Scientist: The target is the bacterial HTH arsR-type domain-containing protein: MIKSTAQQFPLSESQIALIARALADSRRFRILIQIGDSEQALPCAEVLKVHPVSAATVSHHTKELERAGLIATLREGKYASFMIQREVLHAYARQLMQI

The starting nanobody, numbered sequentially along its chain, is: AVQLQASGGGFVQPGGSLRLSCAASGFTFSNYLMGWFRQAPGKEREFVSAISYSGRFTYYADSVKGRFTISRDNSKNTVYLQMNSLRAEDTATYYCAAYKPLSGEPSSFQYWGQGTQVTVSS

Backbone model:
Amino acid sequence: MIKSTAQQFPLSESQIALIARALADSRRFRILIQIGDSEQALPCAEVLKVHPVSAATVSHHTKELERAGLIATLREGKYASFMIQREVLHAYARQLMQI
Amino acid sequence: AVQLQASGGGFVQPGGSLRLSCAASGFTFSNYLMGWFRQAPGKEREFVSAISYSGRFTYYADSVKGRFTISRDNSKNTVYLQMNSLRAEDTATYYCAAYKPLSGEPSSFQYWGQGTQVTVSS
């Protein structure tokens, strides 16, 4: 049984397209998984430890996830941390299940 | 016009409790992830806590985890921070902020309140 209240957060067609494009990259999807596995806002440094890519590449991927609304980015000075916006991801999945 | 009005600050002794409130207007509150931040004099503003738009998912800075509880009431357009076991180092101006989850552009916390002062001292 799926416990969800995402019906109060409907997604437009343009929002769905942004999410689909953001999820289409395998590296970016693995970064999203890491962010979602964290109980806390995940520091960018932790992403760099797990993924063998440059800081510029991580920045690109997280900006795409943020543009799609899948993560929120917390910036404190030069440091960035990421929080998954799980309700957005759940709303997207529910809409796919309705096809 | 967007407004975020934080209140509930005050003077409290170490070990005491306070409950902050942040009333929101000018945007669809239930669509926003909400956060609390704090800034002490001479220090950079730091993250305290965040709560998802439904209230089901919460985040805390390590320094406050277990002592502070964030909550929201979407029917009142209000986010709360229950602060227990207060310490001198919690002394700061506390700000609420809103993060739009679906912007189409990279963003951060967009809307900020004026803050409310919390002073923890003997």

Colleague: Every structure and binding outcome here is a prediction from modelling, not a measurement.

Scientist: Is the nanobody's Y59M mutant a weaker or stronger partner for the target?

Colleague: Much weaker, by prediction. Tyr59 in CDR2 rests against the target's Gln40 and Met83 and hydrogen-bonds to the backbone of Ile84. The mutant has no reliable pose, but methionine lacks both the ring and the hydroxyl, which may explain the loss.

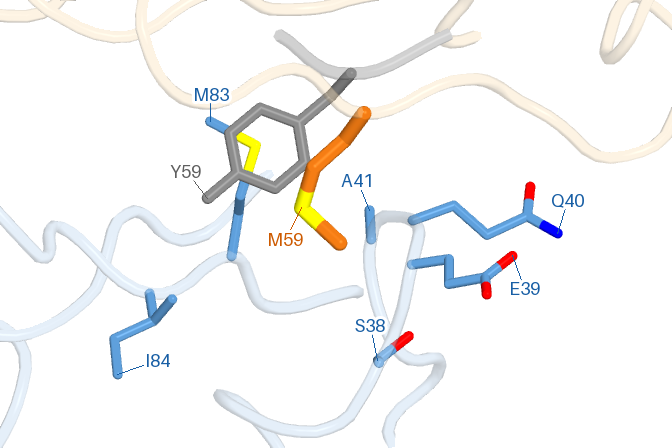
Y59M near target Gln40, Met83 and Ile84, with the old side chain gray, the new one orange and target residues blue. Each close-up shows one of several predicted models, with close polar atoms joined by dashes; the discussion ignores those that don't recur across predictions.

Scientist: Does L33Y still hold onto the target as well as the start?

Colleague: No, it is predicted to hold far less well. Leu33 in CDR1 only grazes the target's Ala72 and Gln85. Tyrosine cannot be placed with confidence; perhaps its ring needs more room than there is.

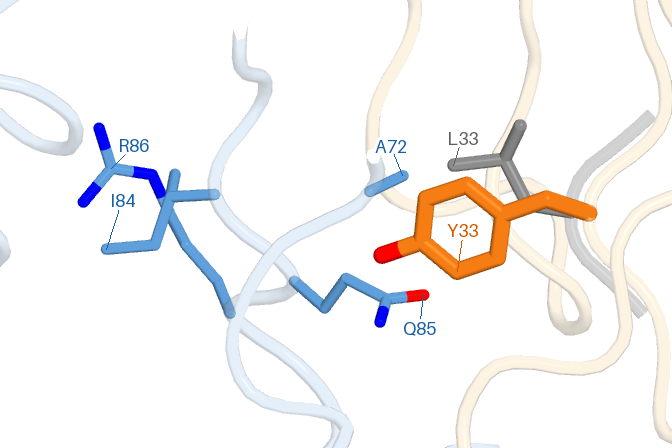
L33Y near target Ala72 and Gln85.

Scientist: With Y99W, is the complex more or less stable?

Colleague: Far less stable in the model. Tyr99 in CDR3 lies against the target's Glu66 and Ala72, hydrogen-bonding to Glu66 and the Thr73 backbone, so it bridges a helix and a strand. Tryptophan's placement is uncertain, but a larger ring without the hydroxyl probably cannot make that bridge.

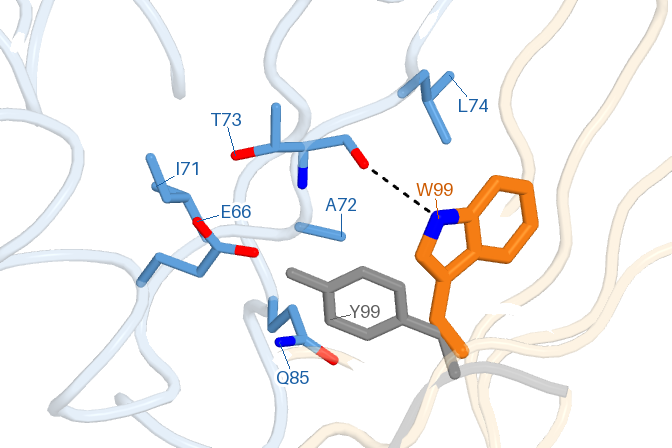
Y99W near target Glu66, Ala72 and Thr73.

Scientist: How does N31W change binding?

Colleague: It erodes predicted binding. Asn31 in CDR1 sits against Phe9, in a target loop. An aromatic partner might seem to suit phenylalanine, but no dependable pose emerges, and tryptophan may be too large.

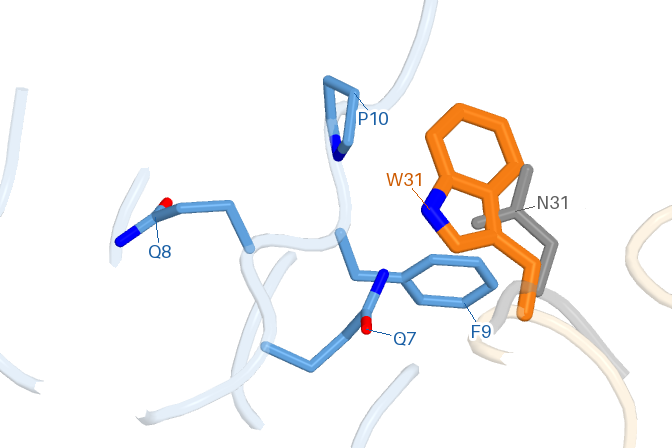
N31W near target Gln8 and Phe9.

Scientist: Does G104S damage binding?

Colleague: It does; modelled binding suffers. Gly104 in CDR3 hydrogen-bonds through its backbone to the target's Arg67. The mutant's geometry is unresolved, but glycine allows backbone angles that serine disfavors, and the loop may need them.

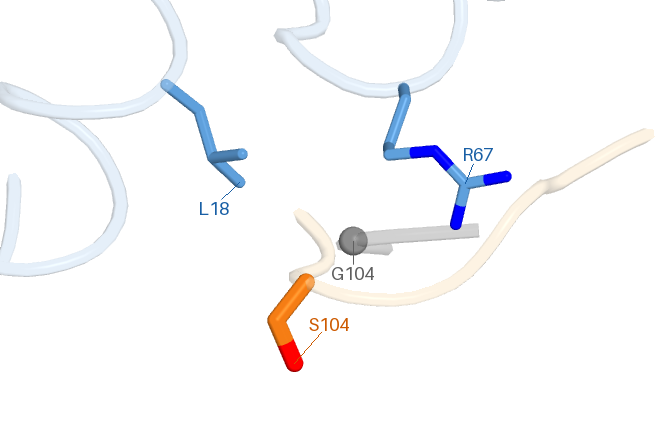
G104S near target Leu18 and Arg67.

Scientist: Does S52V make a weaker or stronger partner?

Colleague: Weaker, the prediction says. Ser52 in CDR2 hydrogen-bonds to Glu87 on a target helix. Valine's contacts are uncertain, but it has no hydroxyl to offer the carboxylate, a likely reason for the drop.

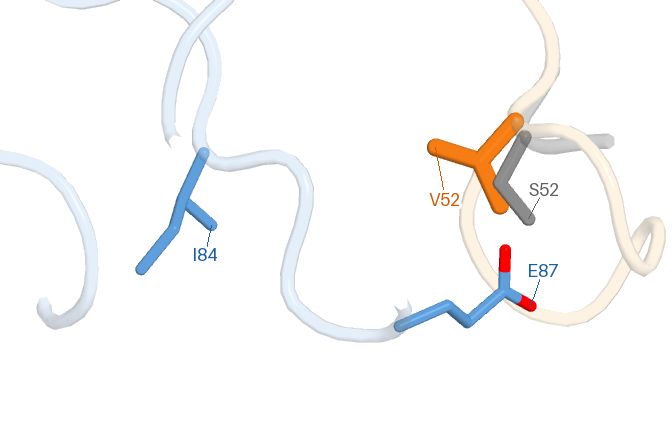
S52V near target Ile84 and Glu87.

Scientist: Does Y99S hold on as well as the running best?

Colleague: No, its computed hold is far poorer, with no trustworthy pose. Serine keeps a hydroxyl but is probably too short to reach the target's Glu66 and Thr73, or to cover Ala72 as tyrosine does.

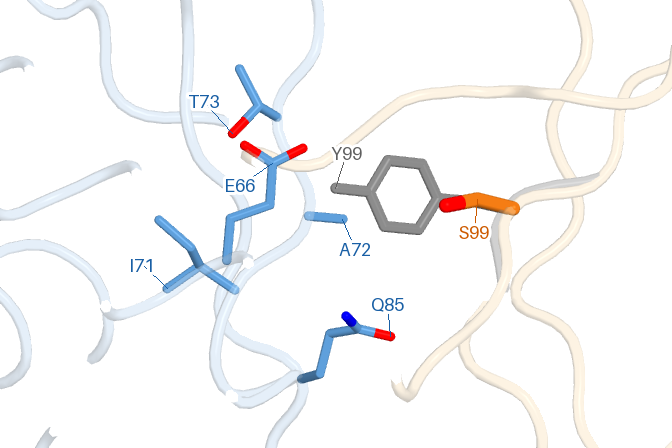
Y99S laid onto the earlier design's pose, near target Glu66, Ala72 and Thr73.

Scientist: If S107D goes in, is the complex more or less stable?

Colleague: Much less stable, as modelled. The backbone of Ser107 in CDR3 hydrogen-bonds to the target's Glu66. Aspartate has no settled position, though a negative charge so near that glutamate could well be repelled.

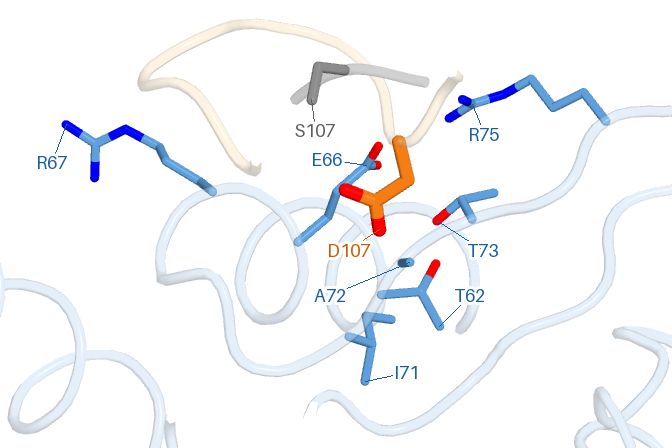
S107D laid onto the earlier design's pose, near target Glu66 and Arg67.

Scientist: What does P106H do to binding?

Colleague: It is expected to weaken it. Pro106 in CDR3 nestles against the target's Lys63 and Arg67. The mutant cannot be placed reliably; histidine may give up both that compact fit and proline's stiffening of the loop.

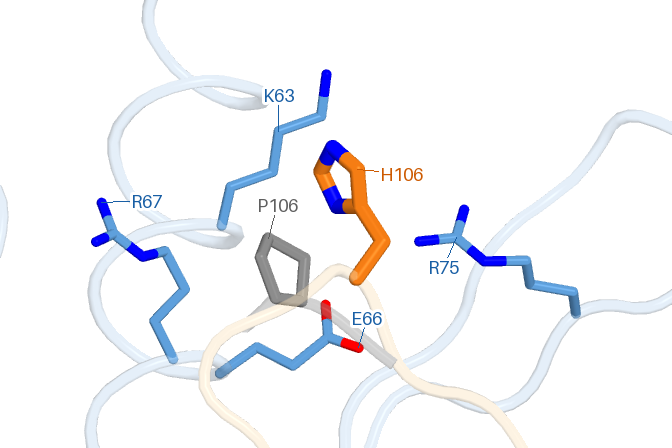
P106H near target Lys63 and Arg67.

Scientist: Is G55H harmful to binding?

Colleague: Yes, predicted binding falls. Gly55 in CDR2 has only marginal contact with the target's Glu87, and histidine's position is unclear. The contacts don't explain this result, though the loop's shape may depend on glycine.

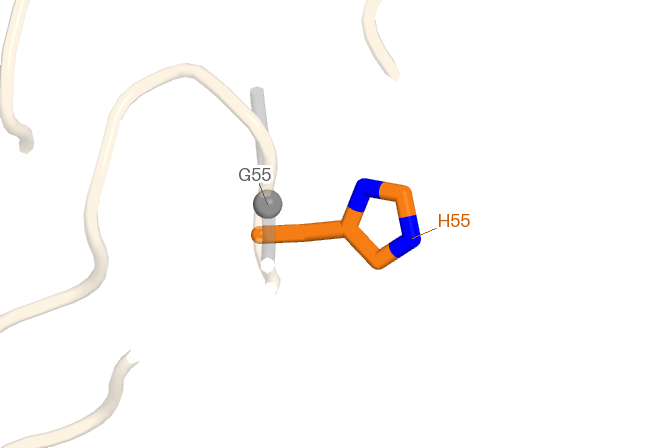
G55H, with no target residue close enough to be drawn.

Scientist: Is Y99K a weaker or stronger partner?

Colleague: Far weaker in the prediction, and without a credible pose. Lysine could in principle pair with the target's Glu66, yet it fares badly, like tryptophan and serine. That suggests the site needs tyrosine's particular pairing of ring and hydroxyl.

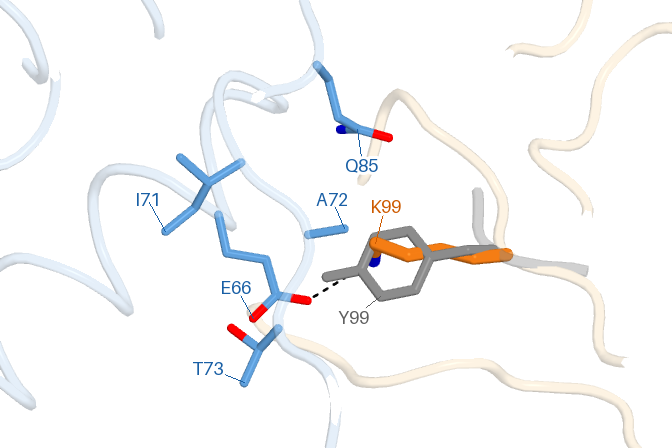
Y99K near target Glu66, Ala72 and Thr73.

Scientist: Does E105W keep the same hold on the target?

Colleague: No, its modelled hold is much weaker, so the start remains the running best. Glu105 in CDR3 merely brushes the target's Arg67, and the mutant's arrangement is uncertain. So little contact doesn't explain the drop; lost charge attraction or added bulk might.

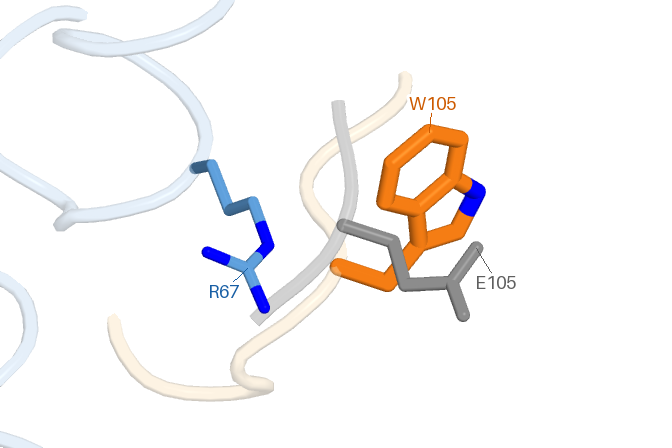
E105W near target Arg67.

Scientist: With Y53L, is the complex more or less stable?

Colleague: More stable, by prediction, and this becomes the running best. Tyr53 in CDR2 touches the target's Phe9 and Glu87 and hydrogen-bonds to the Glu87 backbone. Leucine keeps both packing contacts without that bond, so a smaller hydrophobic side chain may simply fit better.

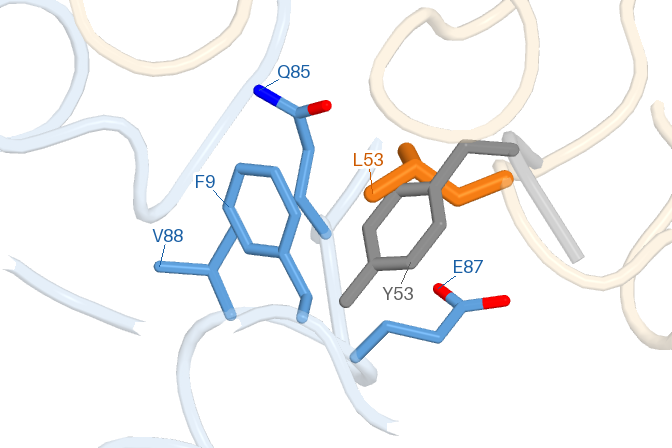
Y53L near target Phe9 and Glu87.

Scientist: How does adding F57E to the Y53L design change binding?

Colleague: It boosts computed binding and is carried forward. Phe57 in CDR2 leans on the target's Arg86 and Glu87, whereas glutamate forms a salt bridge with Arg86, which seems to outweigh the like charge of nearby Glu87. Elsewhere, the binder's Leu53 gains a hydrogen bond from its backbone to Glu87, while its Tyr99 loses packing against target Glu66.

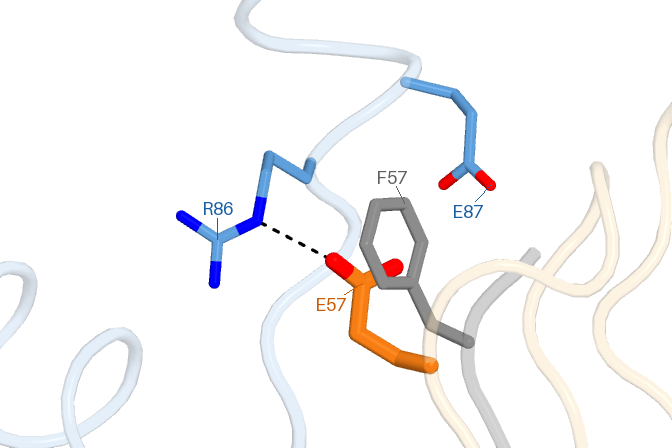
F57E near target Arg86 and Glu87.

Scientist: Does S30Y damage binding in the Y53L/F57E design?

Colleague: It doesn't; predicted binding stays about the same. Ser30 in CDR1 hardly reaches the target's Gln8, while tyrosine settles against it. That extra contact apparently adds little, and the running best keeps serine.

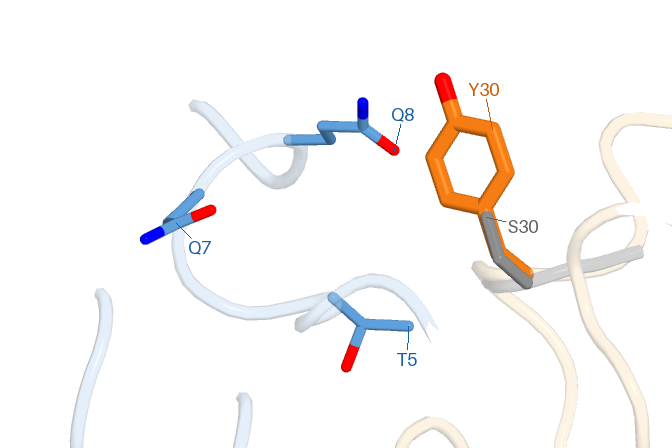
S30Y near target Thr5, Gln7 and Gln8.

Scientist: Does L102G make Y53L/F57E a weaker or stronger partner?

Colleague: Stronger, the model suggests, so the mutation is kept. Leu102 in CDR3 contacts the target's Phe9, Leu11 and Gln15. Glycine trades that packing for a hydrogen bond from its backbone to Gln15, and the binder's Ser103 and Gly104 gain backbone-to-backbone bonds with target Arg67. Losing the side chain may let the loop lie closer to these helices.

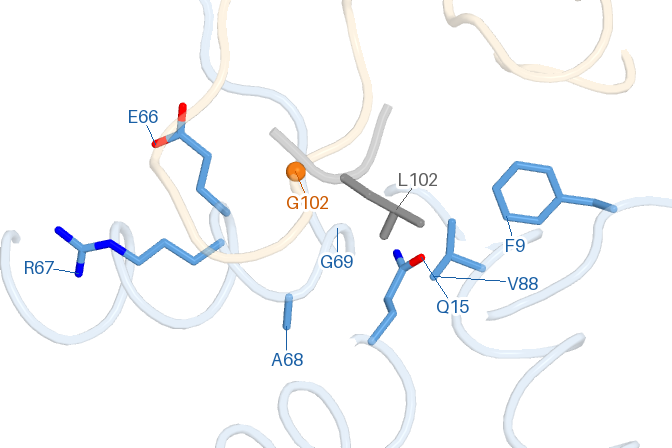
L102G near target Phe9, Gln15 and Arg67.

Scientist: Which design is best overall?

Colleague: Y53L/F57E/L102G, with a confidently modelled interface and far better predicted binding than the start: AVQLQASGGGFVQPGGSLRLSCAASGFTFSNYLMGWFRQAPGKEREFVSAISLSGRETYYADSVKGRFTISRDNSKNTVYLQMNSLRAEDTATYYCAAYKPGSGEPSSFQYWGQGTQVTVSS

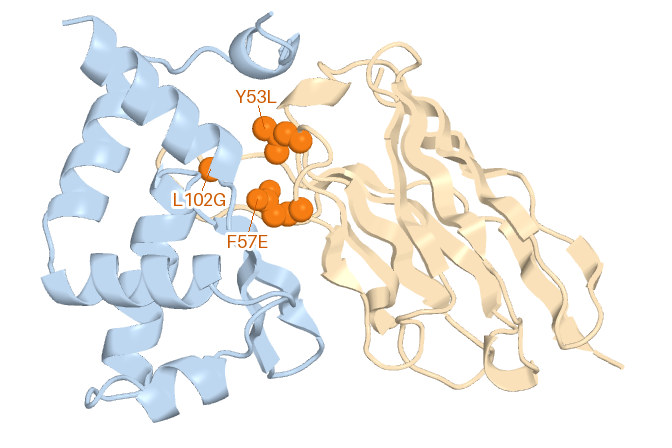
The whole final complex, with the target pale blue, the binder pale orange and the Y53L/F57E/L102G changes as orange spheres.

Scientist: What does this target want from a binder?

Colleague: The predictions favor tyrosines at binder positions 59 and 99, each combining packing with a hydrogen bond to the backbone of a target strand. In CDR2 they favor Ser52 as a donor to target Glu87, leucine at 53 against target Phe9, and glutamate at 57 opposite target Arg86. In CDR3 they favor glycines at 102 and 104, whose backbones bond to target Gln15 and Arg67, along with keeping Pro106 and Ser107. Framework residues Phe37 and Phe47 also cover target Leu74, though no mutant tests them.

They argue against replacing either tyrosine, putting an acid at binder position 107 beside target Glu66, or adding bulky rings at binder positions 31, 33, 55 and 105, even where the existing residue makes little contact.